A tryptophan sits beside a phenylalanine on one helix of cytochrome c from Hyphomonadaceae, forming an aromatic patch next to an acidic loop. This protein is the target, and the binder is a 75-residue minibinder with three helices. All structures here are computed rather than measured, so every effect on binding is a prediction.

Target sequence: MRHALKLTGLAVATAAIVGACTHAGAPDEAAPVMTINEAMLNVFQPDFQNYGDTAFWAYDDNGELDGSLLTEEQWTLMGEGAVALRDTALLLAASKHFMVAAPGVDLGFEGNGFVPPEQVQANIDANPDGFRAMMEAFAAEADLAVTAVETRDAALLVAQSDNLYNTCKGCHMAFWYPGQR

Starting binder: MPSKEYLLERKKEMLEIYEKSKKSAPEQKIEFFRKRIELFEQFLERFLKKNPNSKKILYILLKFLEFIFDFLFFF

Substitutions are always in the binder. Each design is made from, and compared with, the baseline, meaning the best design so far.

## Design 1

Do F67Y, L72D and F74W damage binding to the target?

Prediction: They don't; modeled binding improves, and this becomes the baseline. Binder Tyr67 adds hydrogen bonds to target Gln49 and Asp53. Binder Asp72 trades leucine's contact with target Phe109 for a salt bridge to Lys169 and hydrogen bonds to His172 and Tyr177, while binder Trp74 finds no steady partner. The polar gains may explain the result, but no substitution is isolated.

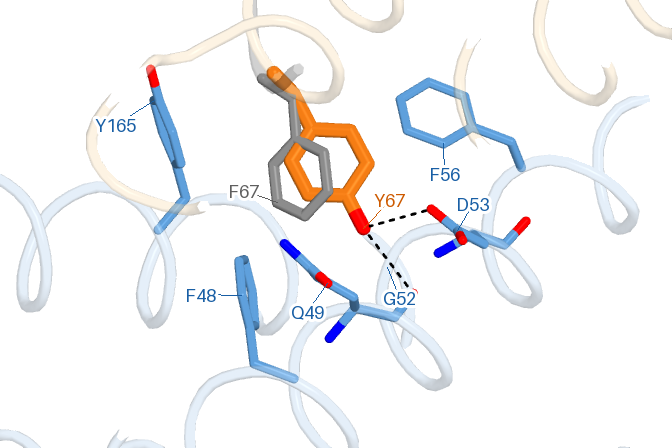
F67Y (old side chain gray, new orange) with target residues in blue, including Gln49, Asp53 and Tyr165. Only one of the repeated predictions is pictured each time, with dashes for its possible hydrogen bonds; only those that persist from model to model count as bonds in the text.

## Design 2

Do F43D, I60K and K63M compromise binding?

Prediction: Yes, severely, and the baseline stays. The variant cannot be placed reliably on the target. In the baseline, binder Phe43 and Ile60 between them cover target Phe56, Trp57 and Tyr59, and binder Lys63 pairs with target Asp162. Putting charges against aromatic rings while removing a salt bridge is a plausible cause.

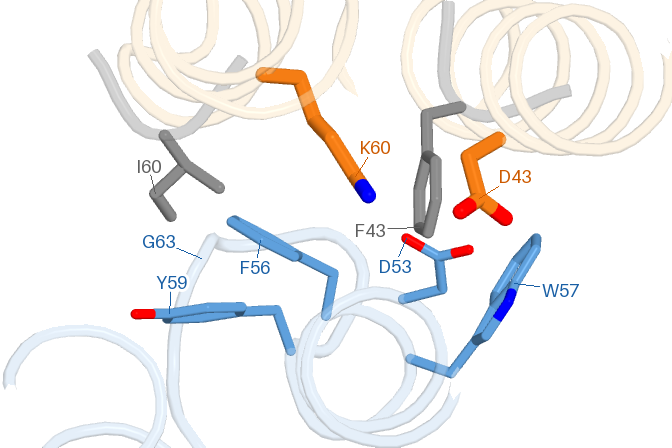
I60K and F43D laid onto the baseline's pose, near target Phe56, Trp57 and Tyr59.

## Design 3

What is the binding outcome of F47M?

Prediction: A large improvement, which is carried forward. Binder Phe47 rests against target Tyr59, whereas methionine lies along Asp60 and Asp61 of the same loop. A flexible side chain may follow this loop better than a rigid ring.

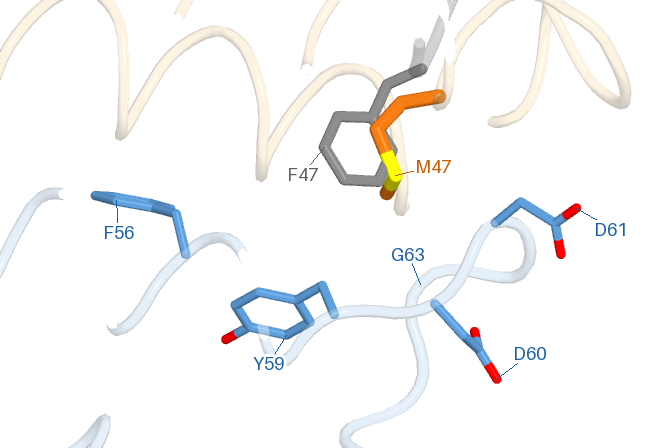
F47M beside target Tyr59, Asp60 and Asp61.

## Design 4

Do F64M, Y67I, D72I and F73G damage binding?

Prediction: They do; computed binding suffers greatly, and the baseline holds. Binder Met64 loses target Asp53, and binder Ile67 cannot make tyrosine's hydrogen bonds. Binder Ile72 gives up the salt bridge to target Lys169, while glycine at 73 leaves no side chain to meet target Phe48 and Tyr165. The cost cannot be assigned to any one loss.

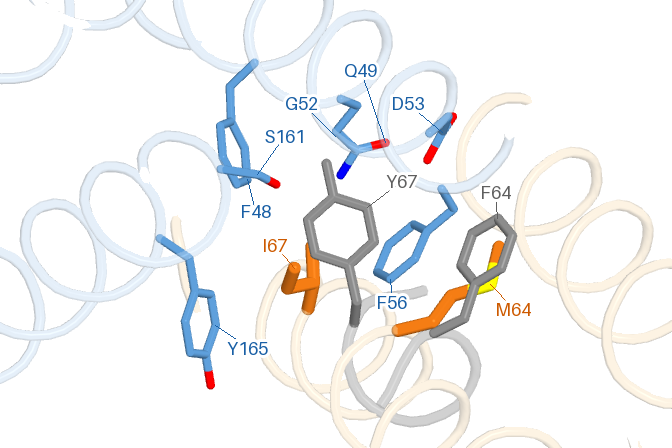
Y67I and F64M with target Phe48, Asp53, Phe56 and Tyr165.

## Design 5

Is binding compromised by Y67W, F71S, D72N and F75R?

Prediction: No, it is expected to stay about the same, and the baseline is kept. Binder Trp67 preserves much of tyrosine's packing. Salt bridges to target Lys169 disappear, but binder Ser71 and Asn72 hydrogen-bond to target Gln49, and binder Arg75 spreads across target Phe109, Phe114 and Trp176. Gains and losses may cancel.

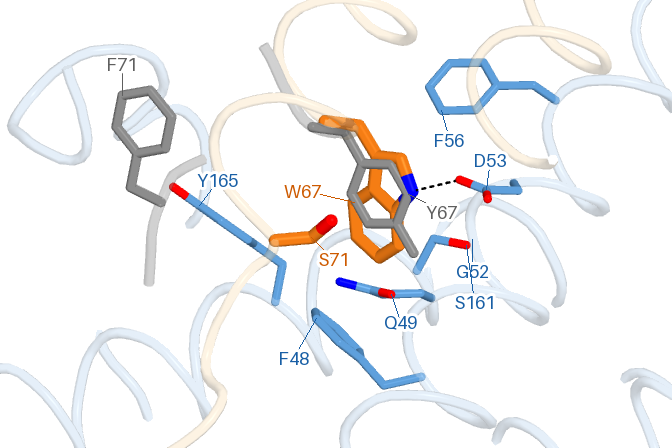
Y67W and F71S near target Phe48, Gln49, Asp53 and Phe56.

## Design 6

What happens to binding with Q42E, M47Y and I57V?

Prediction: A large reduction, so none is retained. Binder Glu42 and Val57 keep their predecessors' partners, target Trp57 and Asn62. Binder Tyr47 adds a hydrogen bond to the backbone of target Tyr59, but binder Arg46 loses its own, and the whole binder shifts. A ring at 47 may fit poorly, consistent with design 3, though the other substitutions could contribute.

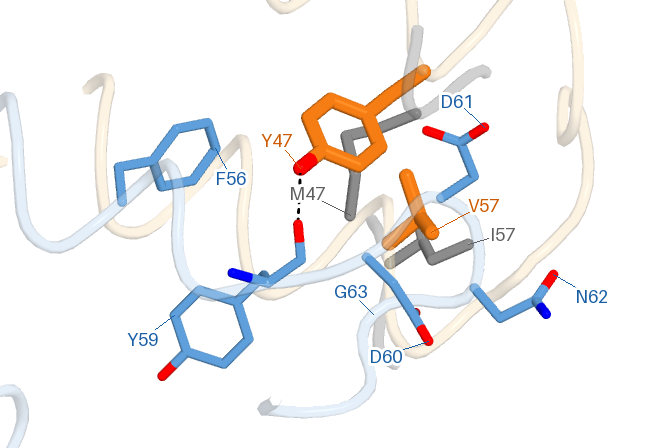
M47Y and I57V along target Tyr59, Asp60, Asp61 and Asn62.

## Design 7

Does F32L damage binding to the target?

Prediction: It doesn't; modeled binding is stable, and the baseline is unchanged. Binder Phe32 touches only target Gln49, and leucine makes no lasting contact. The ring appears to contribute little in this arrangement.

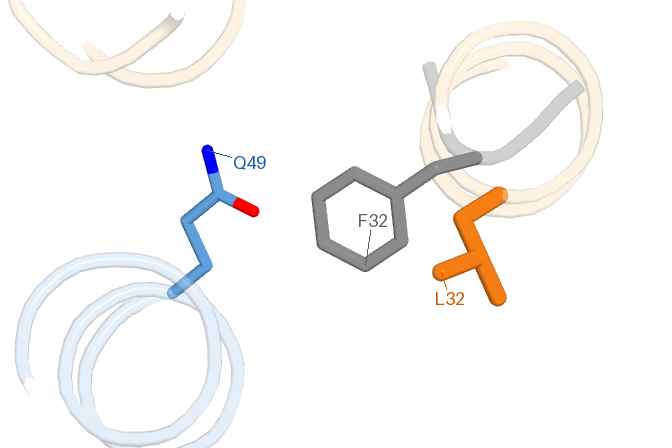
F32L beside target Gln49.

## Design 8

Do I57A, K63S and Y67F compromise binding?

Prediction: Yes, heavily, and the baseline stands. Binder Ala57 only grazes target Asn62, and binder Ser63 loses both packing against target Phe56 and the salt bridge to Asp162. Without its hydroxyl, binder residue 67 no longer hydrogen-bonds to the target backbone at Phe48 and Gly52. Trimming these side chains together probably loosens the third helix's hold.

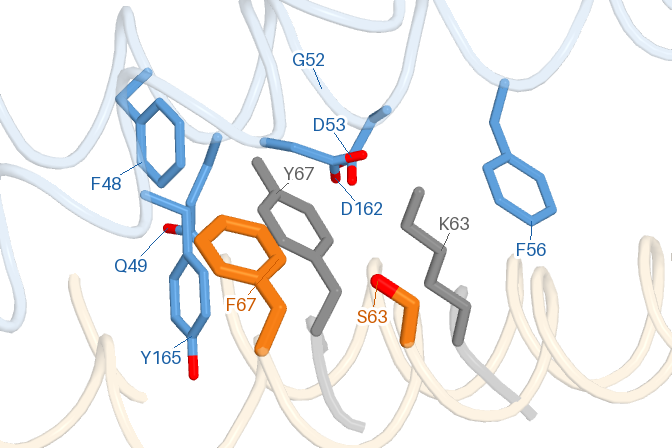
Y67F and K63S with target Phe48, Gly52, Phe56 and Asp162.

## Design 9

What is the binding outcome of F73K?

Prediction: A reduction, so the baseline remains. Binder Phe73 lies against target Phe48 and Tyr165, with its backbone hydrogen-bonded to Gln45 and Gln49. Lysine merely brushes the target loop around Phe109, suggesting that it cannot replace the ring in that aromatic setting.

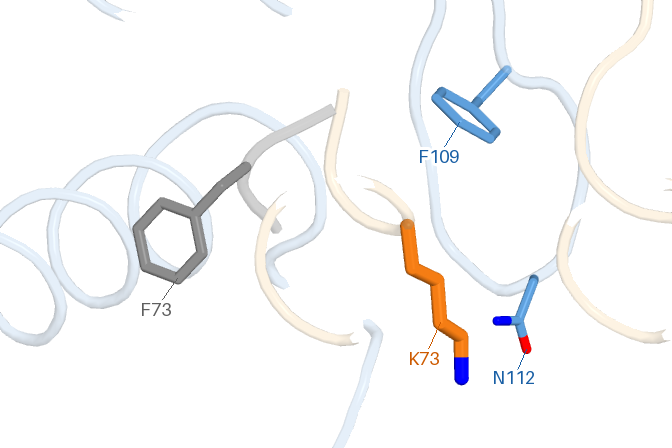
F73K near target Phe109 and Asn112, with the old binder laid onto the new pose.

## Design 10

Do A25K, I57V and Y67R damage binding?

Prediction: They don't; computed binding improves, giving a new baseline. Binder Arg67 gives up tyrosine's bonds to the target backbone but stays against target Phe56 and Tyr165, adding a hydrogen bond to Ser161 and a salt bridge to Asp162. Binder Val57 still meets target Asn62, and binder Lys25 skims target Phe114. Arginine's long stem and charged tip seem suited to this site, although its contribution is not isolated.

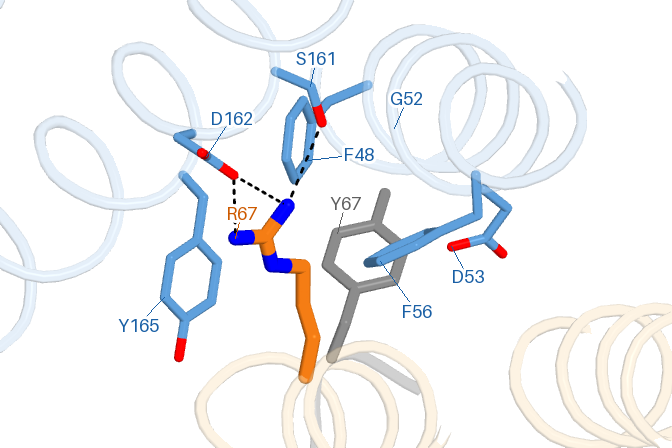
Y67R among target Phe56, Ser161, Asp162 and Tyr165.

## Design 11

Is binding compromised by R36Q, F43L, F73K and F75Q?

Prediction: No, it is expected to strengthen, and all four enter the baseline. Binder Gln36 replaces a salt bridge to target Asp53 with a hydrogen bond, and binder Leu43 still covers target Phe56 and Trp57. Binder Gln75 extends from target Phe109 to Phe114, Val115 and Trp176, while binder Ser24 picks up target Glu110.

Binder Lys73 meets target Gly113 and Tyr177. Unlike in design 9, the phenylalanine it replaces has no steady partner, so there may be less to lose. The gain belongs to the group as a whole.

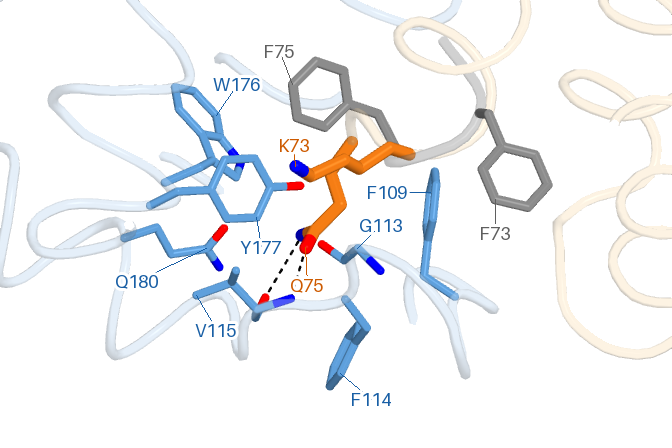
F75Q and F73K with target Phe109, Phe114, Val115, Trp176 and Tyr177.

## Design 12

What does F32L do to binding on this baseline?

Prediction: A large reduction follows, and phenylalanine stays. Binder Phe32 now lies against target Leu41, Gln45 and Pro46. Leucine loses the Leu41 contact, and binder Ser24 parts from target Glu110. The substitution tolerated in design 7 probably costs more because the ring has become more involved in the interface.

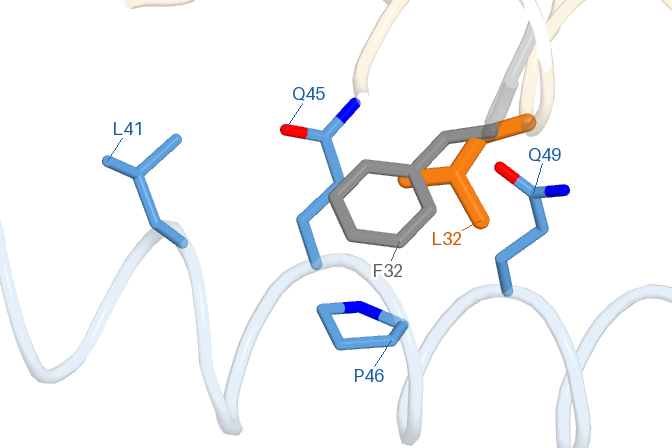
F32L with target Leu41, Gln45, Pro46 and Gln49.

## Design 13

Do Q28L, K56S and V57R damage binding to the target?

Prediction: They do; modeled binding suffers badly, and the baseline is retained. No dependable bound arrangement emerges, so the new contacts are unknown. Leucine cannot reproduce binder Gln28's hydrogen bonds to target Leu41 and Asn42, nor serine the salt bridge from binder Lys56 to target Glu64. Arginine may also crowd target Asn62.

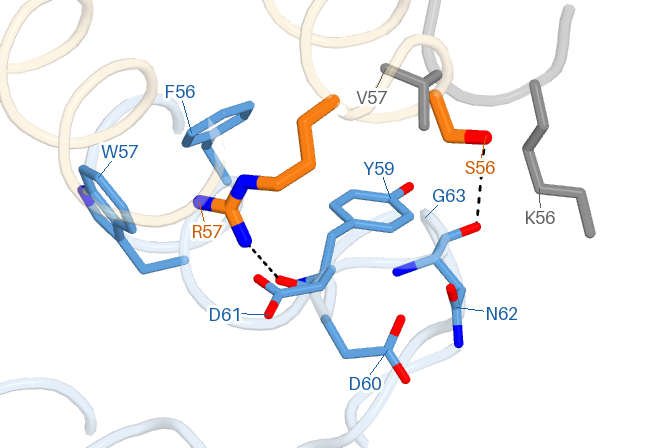
V57R and K56S near target Asp61, Asn62 and Gly63.

## Design 14

Does R67I compromise binding?

Prediction: No, computed binding is intact, though the baseline keeps arginine. Isoleucine loses the polar links to target Ser161 and Asp162 but still touches Phe56 and Tyr165. Packing therefore seems to matter more than charge here, which cautions against crediting the salt bridge for design 10.

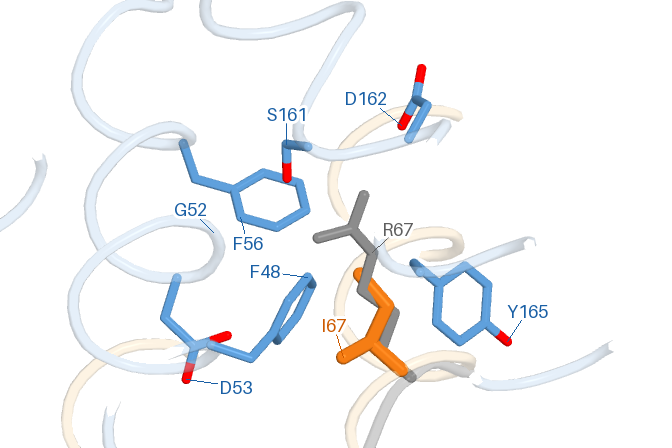
R67I among target Phe56, Ser161, Asp162 and Tyr165.

## Design 15

What is the binding outcome of P26I, Q28F, Q36R and L39Y?

Prediction: A steep reduction, leaving the baseline in place. Binder Ile26 loses proline's contacts with target Gly108 and Phe109, binder Phe28 lacks glutamine's hydrogen bonds, and binder Tyr39 no longer reaches target Trp57. Binder Arg36 restores the salt bridge to target Asp53, apparently too little to compensate.

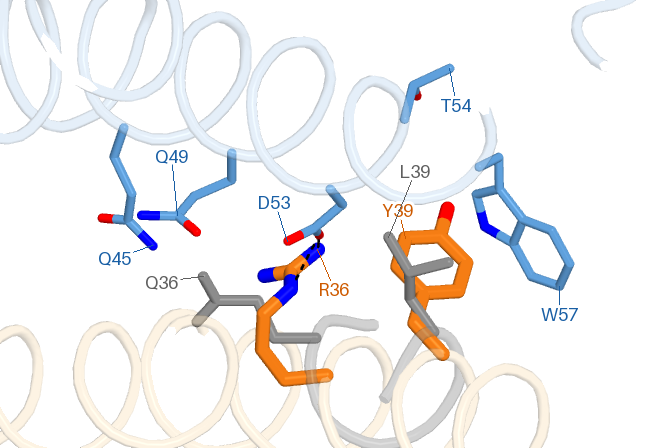
Q36R and L39Y near target Gln49, Asp53 and Trp57.

## What this target wants

The best overall is design 11, with predicted binding far better than the start: MPSKEYLLERKKEMLEIYEKSKKSKPEQKIEFFRKQIELFEQLLERMLKKNPNSKKVLYILLKFLERIFDFDKWQ

It carries A25K, R36Q, F43L, F47M, I57V, F67R, L72D, F73K, F74W and F75Q.

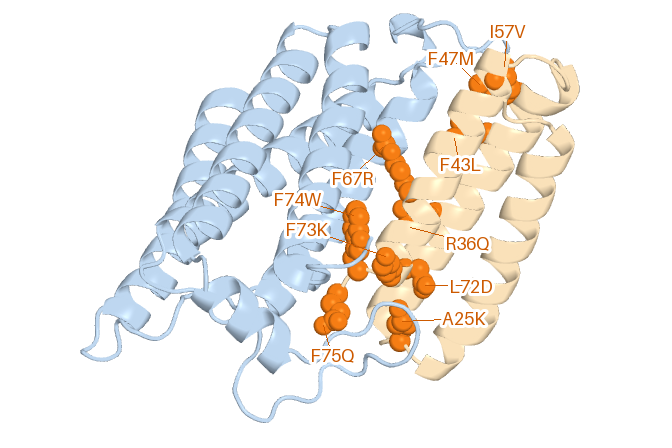
The final complex, with the target pale blue, the binder pale orange and side chains that differ from the start as orange spheres.

The predictions favor hydrophobic side chains at binder positions 39, 43, 60 and 64, covering target Phe56 and Trp57. Binder position 67 accepts arginine or isoleucine, both of which reach target Phe56 and Tyr165. Single substitutions support phenylalanine at binder position 32 once it meets target Leu41, and methionine over phenylalanine at 47, although methionine's loop contacts do not persist in the final model.

Around this core, the favored binder is polar. Its Arg46, Lys50, Lys56 and Lys63 pair with target Asp61, Glu64 and Asp162, and its Asp70 with target Lys169. Its glutamines at 28, 36 and 75 supply hydrogen bonds, while its residues 24 to 26 and its tail hold the target loop around Phe109.

The predictions disfavor charges at binder positions 43 and 60, a ring at 47, and removal of the polar contacts at 28, 56 and 63, though most of this evidence comes from grouped substitutions. Binder positions 32 and 73 show that the same substitution can fare differently as the interface changes, so a ring is best kept wherever the current model shows it well packed.